# Substitutions in a minibinder against a hemerythrin-like protein

The target is a hemerythrin-like metal-binding domain-containing protein from Clostridium thermobutyricum.

Target sequence: MNNELDKYMLGQELIDEDHKELFKLVYKSYNIILDKFSLDKYDKIVDVIEELRDYTIYHFNREEELMLEMKYNKFFSHKVQHIEFIKKLEDINLNDIDKDQENYIKGLLDFVLDWIQNHILYMDSQFVDFYNNKIKKS

Starting minibinder sequence: SRARRLRRLIDSYFGLLADALDELRQLVARIMQSPDPERRRFQLRRIIRIYRESIELTVRRIRREAQ

In silico complex, binder last:
């Protein structure tokens, strides 16, 4: 698991630490919903998904502040992607989750993980490249 | 001079703002290609709101740096 995360570490400490926490929350959510022996897993999964949404908002705000500090020329288009993803997280209906909705939750986590992985590799990586180039020229 | 510093500060944000306007123009053009008028209206309101809020954040940052 930790070796699998290395390719998502971009080399900027603030961003990498927040990304590690995002992955931790996603994998914790998988562990909860895939646990065949937990009787209270549906209550636990609601709590963790809400924590994931809240941490995602926190992390996006921190990224955006750094982007403005560095005057990142793609800040606006990056923020559009953040807001679109938050909208999808806010639209999640967690009322009365039971066994019939377990596949829905697994599908949601697959979407979230894929989105985070691609966003880091293709969008955040561009910002970190910009950040590192700007620091080298100072 | 204070005026020279302020001009340099505003100039340092110009690239970001110019790129944002070009991106907004392209996004609006893509939205207008959708055949559904209700979806176009919804998407336009949403993207304009996001860009307005992002401009407001940028201006607040400029004000703080100008102090």

All structures and binding effects described here are computed and would need to be confirmed by experiment.

## Asparagine in place of Ala20, valine in place of Thr58

With asparagine in place of Ala20 and valine in place of Thr58, the binder is predicted to bind about as before. On helix 1, Asn20 keeps alanine's packing against target Phe76 and adds hydrogen bonds to the target backbone at Tyr72, Asn73, Phe75 and Phe76. On helix 2, Val58 rests against Phe76, which threonine only grazes. Binder Leu16 and Leu17 lose contact with that ring, however, which may offset the gains. The starting design remains the parent sequence.

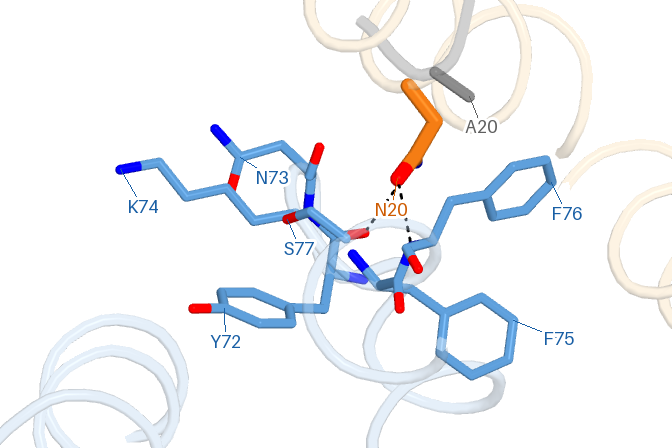
Asparagine (orange) in place of Ala20 (gray), with target Tyr72 through Ser77 in blue. Each close-up shows one of several predicted models, with close polar atoms joined by dashes; some don't hold up in repeat predictions, and the text doesn't count them.

## Tyrosine in place of Glu23 and Thr58

The candidate with tyrosine in place of both Glu23 and Thr58 is set against the parent sequence, and its predicted binding is inferior. Glu23, on helix 1, hydrogen-bonds to target Ser77, while Thr58 lies near target Leu68, Phe75 and Phe76. The candidate has no reliable bound model, so a lost hydrogen bond and crowding by the new rings are only possible causes. Neither substitution is kept.

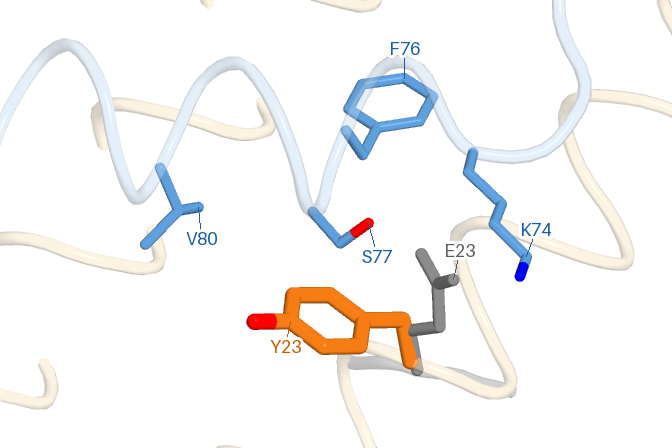
Tyrosine in place of Glu23, with target Lys74, Phe76, Ser77 and Val80.

## Arginine in place of Leu16, glutamate in place of Ala20

If the binder is given arginine in place of Leu16 and glutamate in place of Ala20, it is expected to bind far worse. Both original helix 1 residues lie against target Phe76, and Leu16 also meets target Lys71 and Tyr72. The new side chains cannot be placed with confidence, but burying charges around an aromatic ring is plausibly costly. The parent sequence stands.

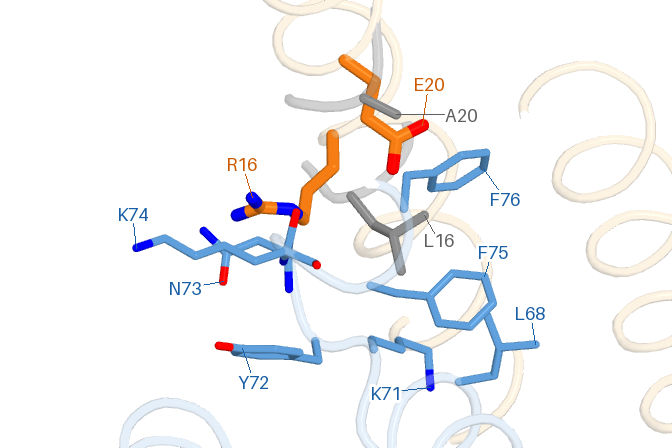
Arginine in place of Leu16 and glutamate in place of Ala20, overlaid on the parent pose near target Lys71, Tyr72 and Phe76.

## Glutamine in place of Arg46, histidine in place of Tyr51

If glutamine is put in place of Arg46 and histidine in place of Tyr51, modelled binding worsens. On helix 2, Arg46 forms a salt bridge with target Glu84, and Tyr51 covers target Phe76 and Val80. Glutamine lacks the charge and histidine offers a smaller, more polar ring. Either could matter, although the candidate's pose is uncertain, and both are dropped.

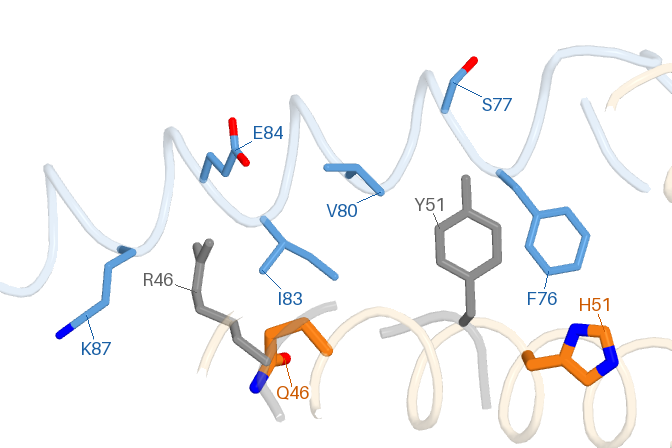
Histidine in place of Tyr51 and glutamine in place of Arg46, overlaid on the parent pose near target Phe76, Val80 and Glu84.

## Leucine in place of Asp19, glutamine in place of Glu23

It would seem that leucine in place of Asp19 and glutamine in place of Glu23 leave predicted affinity lower. These helix 1 carboxylates hydrogen-bond to target Asn73 and Ser77, respectively. No dependable pose emerges, but a leucine side chain cannot form such a bond, and neutral glutamine may be a weaker acceptor than glutamate. The candidate is set aside.

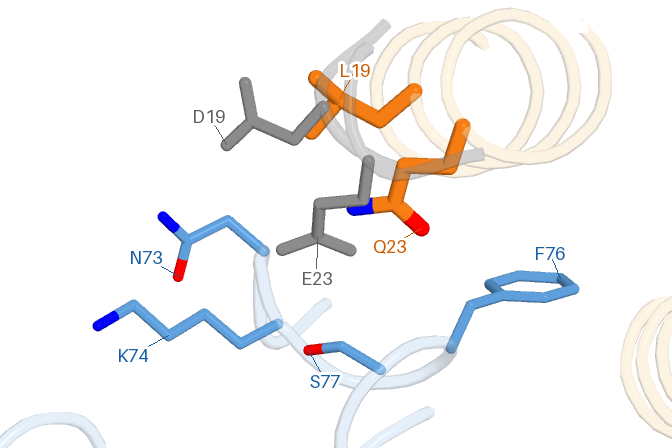
Glutamine in place of Glu23 and leucine in place of Asp19, with target Asn73, Lys74, Phe76 and Ser77.

## Serine in place of Leu16, asparagine in place of Asp19

With serine in place of Leu16 and asparagine in place of Asp19, the binder is predicted to bind much more loosely. Serine is probably too small and polar to reproduce leucine's packing against target Lys71, Tyr72 and Phe76. Asparagine could in principle retain aspartate's bond to target Asn73, but the complex is too uncertain to tell. Neither is retained.

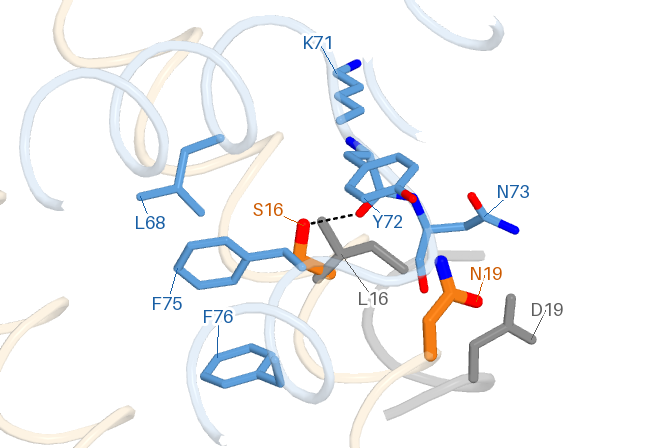
Serine in place of Leu16 and asparagine in place of Asp19, with target Lys71, Tyr72, Asn73 and Phe76.

## Aspartate in place of Leu27, alanine in place of Ser54

Set against the parent sequence, the candidate with aspartate in place of Leu27 and alanine in place of Ser54 shows superior predicted binding. Position 27, on helix 1, has no stable target contact before or after. On helix 2, Ser54 touches target Phe76, whereas Ala54 meets target Lys79. Binder Glu23 gains packing against target Lys74 and Ser77, and binder Ile50 reaches target Lys87. Meanwhile, binder Ser12 and Tyr13 leave target Lys71, and binder Ile47 leaves target Val80.

Small, helix-favoring alanine may let the binder settle differently, although its effect is not isolated. Both substitutions enter the parent sequence.

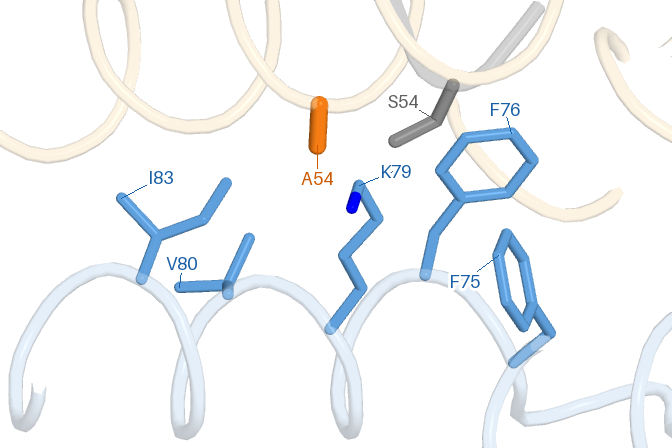
Alanine in place of Ser54, with target Phe75, Phe76, Lys79, Val80 and Ile83.

## Glutamate in place of Asp19, arginine in place of Glu23

Given glutamate in place of Asp19 and arginine in place of Glu23, the binder is expected to bind far worse. Asp19 rests on target Asn73, and Glu23 now bonds to both the backbone and side chain of target Ser77. The new contacts are unresolved, but arginine donates hydrogen bonds and probably cannot stand in for an acceptor, especially beside target Lys74. Both are discarded.

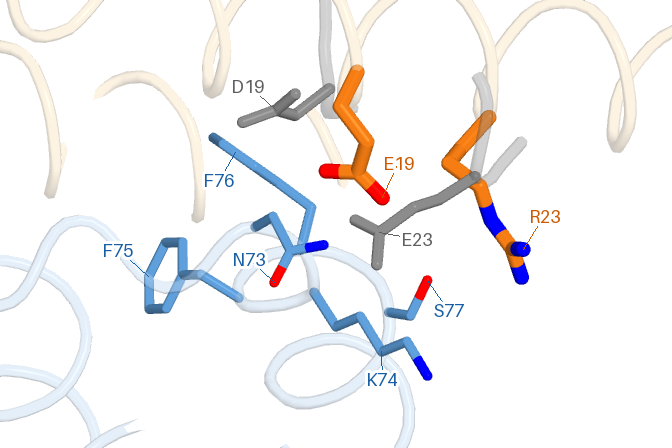
Arginine in place of Glu23 and glutamate in place of Asp19, with target Asn73 through Ser77.

## Valine in place of Tyr51, leucine in place of Arg61

If valine is put in place of Tyr51 and leucine in place of Arg61, computed binding is far worse. Tyr51 spans target Phe76 and Val80. Further along helix 2, Arg61 pairs with target Glu64 and touches Leu68, though it lies near the like charge of target Lys79. Losing the ring and the salt bridge presumably outweighs any relief of repulsion, but no trustworthy pose confirms this. The parent sequence is unchanged.

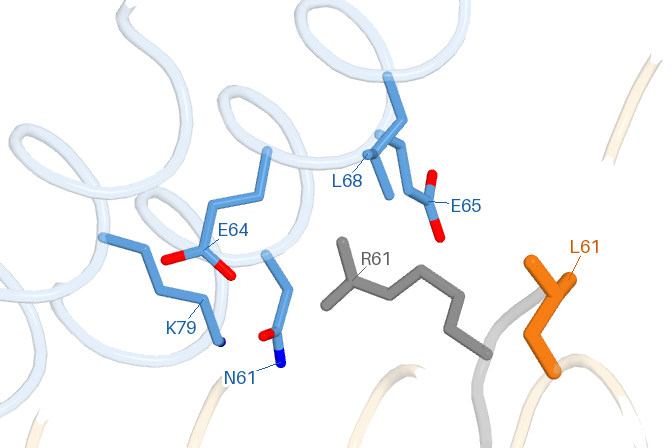
Leucine in place of Arg61, overlaid on the parent pose near target Glu64, Glu65, Leu68 and Lys79.

## Alanine in place of Ile50, isoleucine in place of Ala54

Alanine in place of Ile50 and isoleucine in place of Ala54 appear to leave predicted affinity much lower. Ile50 lies against target Val80, Ile83, Glu84 and Lys87, and Ala54 against target Lys79. Shifting the bulk one turn along helix 2 may open a gap at one site and crowd the other, though the bound arrangement is uncertain. The exchange is not adopted.

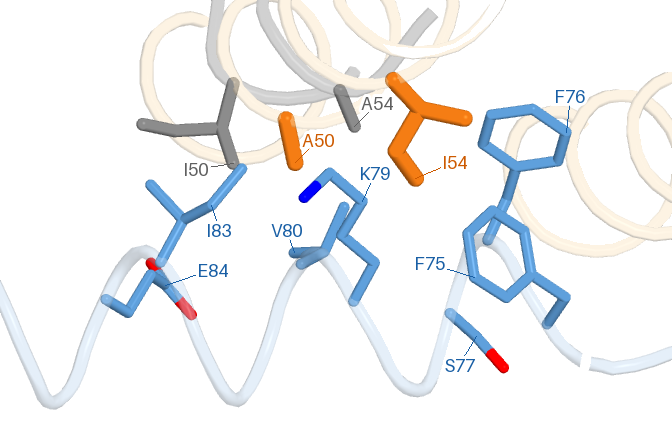
Alanine in place of Ile50 and isoleucine in place of Ala54, overlaid on the parent pose near target Lys79, Val80, Ile83 and Glu84.

## Aspartate in place of Glu23, isoleucine in place of Ala54

With aspartate in place of Glu23 and isoleucine in place of Ala54, the binder is predicted to bind far more loosely. Aspartate keeps the charge but may fall short of target Ser77, while branched isoleucine may not fit where alanine meets target Lys79. The candidate lacks a reliable pose, and the two effects cannot be separated. Neither is carried forward.

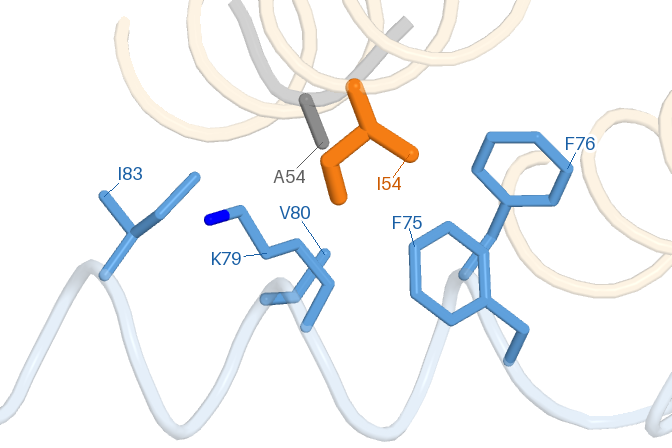
Isoleucine in place of Ala54, with target Phe75, Phe76, Lys79, Val80 and Ile83.

## Tyrosine in place of Ala20, isoleucine in place of Arg61

The candidate with tyrosine in place of Ala20 and isoleucine in place of Arg61 is compared with the parent sequence, and its computed binding is far inferior. Ala20 sits against target Phe76, in a space that accepts asparagine but may be too tight for tyrosine. Isoleucine cannot preserve arginine's salt bridge to target Glu64. These remain inferences, since the candidate cannot be positioned confidently, and the parent sequence is kept.

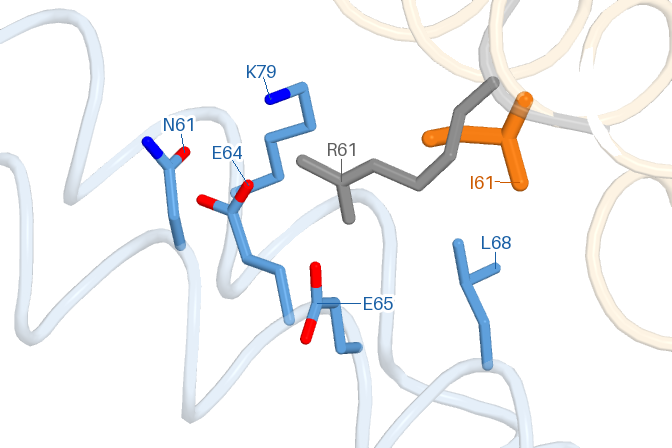
Isoleucine in place of Arg61, overlaid on the parent pose near target Glu64, Glu65, Leu68 and Lys79.

## Methionine in place of Leu16, lysine in place of Arg61

If the binder receives methionine in place of Leu16 and lysine in place of Arg61, it is expected to bind worse. Leu16 touches target Leu68 and Phe76, whereas Met16 keeps Leu68 but trades Phe76 for Lys71, Tyr72 and Asn73. Lys61 pairs with target Glu69 instead of Glu64. Binder Ser12 regains target Lys71, but binder Asp19, Glu23 and Ile50 lose their packing against target Asn73, Lys74 and Lys87, respectively. Even conservative substitutions can apparently shift the wider interface, and these are not kept.

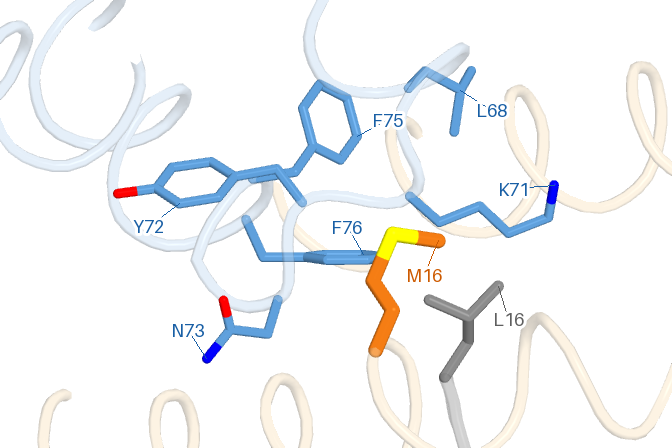
Methionine in place of Leu16, with the parent binder overlaid on the new pose near target Leu68, Lys71, Tyr72, Asn73 and Phe76.

## Leucine in place of Ile55

If leucine is put in place of Ile55, the binder is predicted to bind better. Both side chains reach target Phe76 from helix 2, and no contact changes elsewhere, so the contacts do not explain the gain. Leucine's branching may suit the ring better, or its greater helix propensity may steady the binder. Leu55 joins the parent sequence.

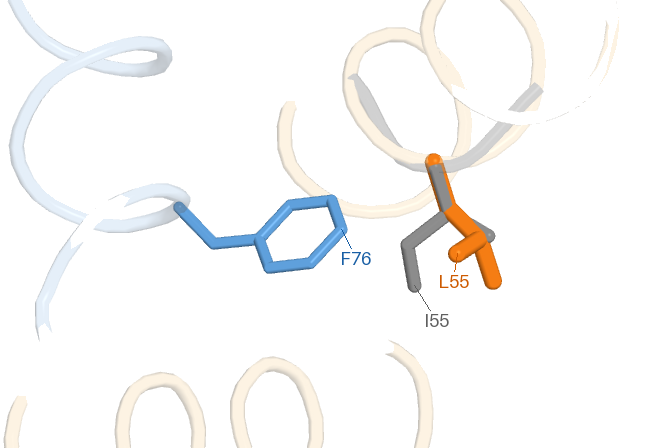
Leucine in place of Ile55, with target Phe76.

## Glutamine in place of Asp19, arginine in place of Glu65

It would seem that glutamine in place of Asp19 and arginine in place of binder Glu65 leave predicted affinity much higher. Asp19 only rests against target Asn73, whereas the longer Gln19 hydrogen-bonds to the target loop backbone at Tyr72 and Asn73 and lies against Asn73 and Phe76. Near the end of helix 2, binder Glu65 faces the target's own Glu65, and arginine turns this like-charge pairing into a salt bridge.

Binder Glu23 gives up some packing against target Ser77. Both substitutions plausibly contribute, in unknown shares, and both enter the parent sequence.

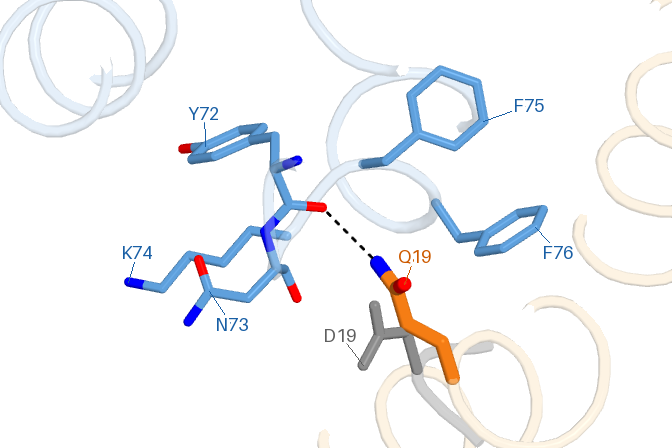
Glutamine in place of Asp19, with target Tyr72 through Phe76.

## Glutamate in place of Phe14, lysine in place of Leu17

With glutamate in place of Phe14 and lysine in place of Leu17, the binder is expected to bind much as before. Neither helix 1 position contacts the target consistently in either form, which may be why charges are tolerated. Binder Tyr51 gains contact with target Ser77, while binder Ile50 loses target Lys87. The parent sequence stays as it is.

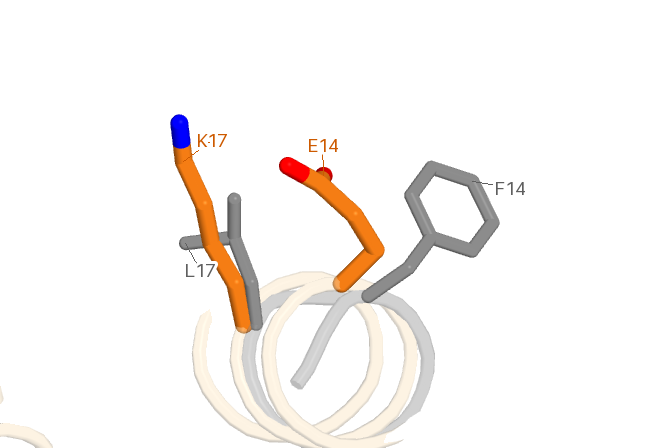
Glutamate in place of Phe14 and lysine in place of Leu17, with no target residue near enough to draw.

## Serine in place of Leu21, alanine in place of Arg52

Set against the parent sequence, the candidate with serine in place of Leu21 and alanine in place of Arg52 is essentially indistinguishable in predicted binding. These positions, on helices 1 and 2 respectively, make no lasting target contact before or after, consistent with the neutral result. The substitutions are not retained.

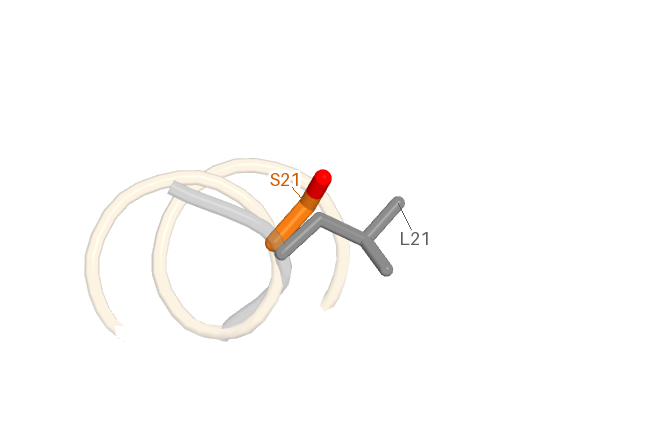
Serine in place of Leu21, with no target residue close enough to show.

## Arginine in place of Glu23, leucine in place of Arg61

Given arginine in place of Glu23 and leucine in place of Arg61, the binder is predicted to bind far worse. Glu23 bonds to the target backbone at Phe76 and Ser77 and to the Ser77 hydroxyl. Binder Arg61 now hydrogen-bonds to target Asn61 and forms salt bridges with target Glu64 and Glu65. The candidate yields no credible pose, but it probably loses a polar anchor on each helix. It is set aside.

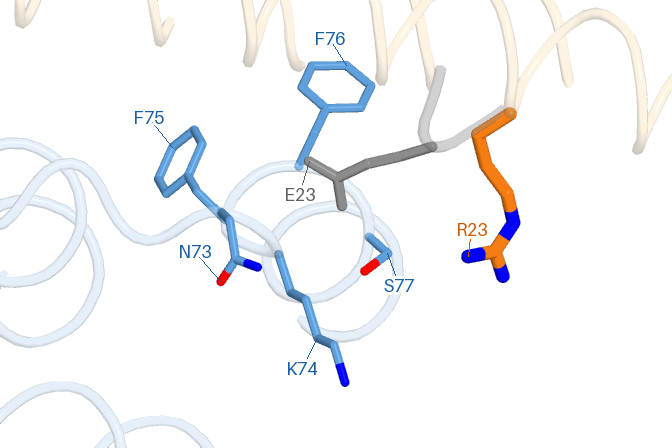
Arginine in place of Glu23, with target Asn73 through Ser77.

## Aspartate in place of Gln19, leucine in place of Ile62

If aspartate is put in place of Gln19 and leucine in place of Ile62, modelled binding is worse. Asp19 still touches target Phe76 but lacks glutamine's bonds to the backbone of target Tyr72 and Asn73. On helix 2, Ile62 only brushes target Leu68, and Leu62 makes no stable contact. The lost hydrogen bonds seem the likelier cause, though the pair is not separated. Neither is kept.

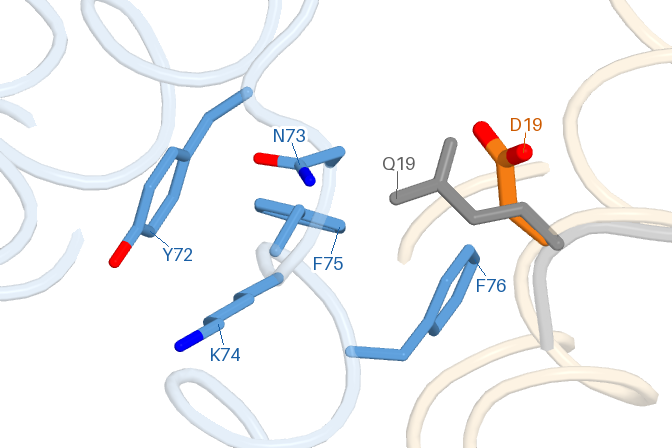
Aspartate in place of Gln19, with target Tyr72 through Phe76.

## The final design and what the predictions favor

The best design carries Gln19, Asp27, Ala54, Leu55 and Arg65. It is predicted to bind far better than the starting design, and its interface is modelled with confidence.

Final sequence: SRARRLRRLIDSYFGLLAQALDELRQDVARIMQSPDPERRRFQLRRIIRIYREALELTVRRIRRRAQ

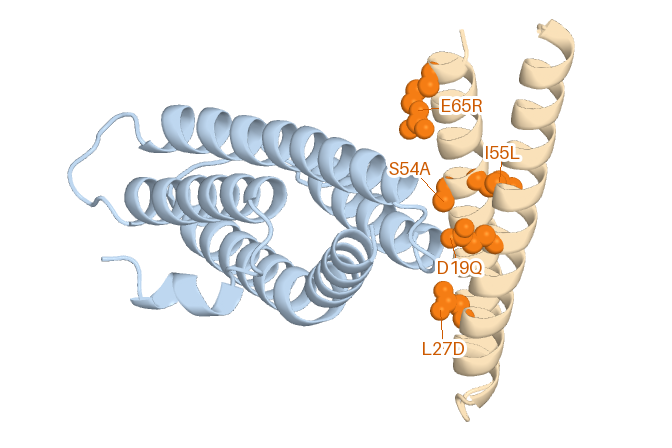
The final complex, with the target in pale blue, the binder in pale orange and side chains that differ from the start as orange spheres.

The predictions favor a binder that surrounds target Phe76 with largely nonpolar surface, here from Leu16, Ala20, Tyr51, Leu55 and Thr58. Binder Ile50 extends this patch over target Val80 and Ile83, while a small residue at binder position 54 appears to suit the approach to target Lys79. Only the preference for leucine over isoleucine at position 55 is tested alone, and the others are inferred from contacts and paired substitutions.

Around this core, the models favor polar side chains of suitable length and charge. On helix 1, glutamine at 19 reaches the target loop backbone, and glutamate at 23 accepts hydrogen bonds around target Ser77. On helix 2, arginines at 61 and 65 complement target Glu64 and Glu65, while binder Arg46 and Glu53 pair with target Glu84 and Lys87, respectively.

The predictions argue against charged or small polar residues at binder position 16, charge or a large ring at 20, and added bulk at 54. They also discourage trimming Ile50 or Tyr51 and replacing Glu23 or Arg61, even with residues of the same charge. Binder positions 14, 17, 21 and 52 accept the substitutions tried with little change in predicted binding.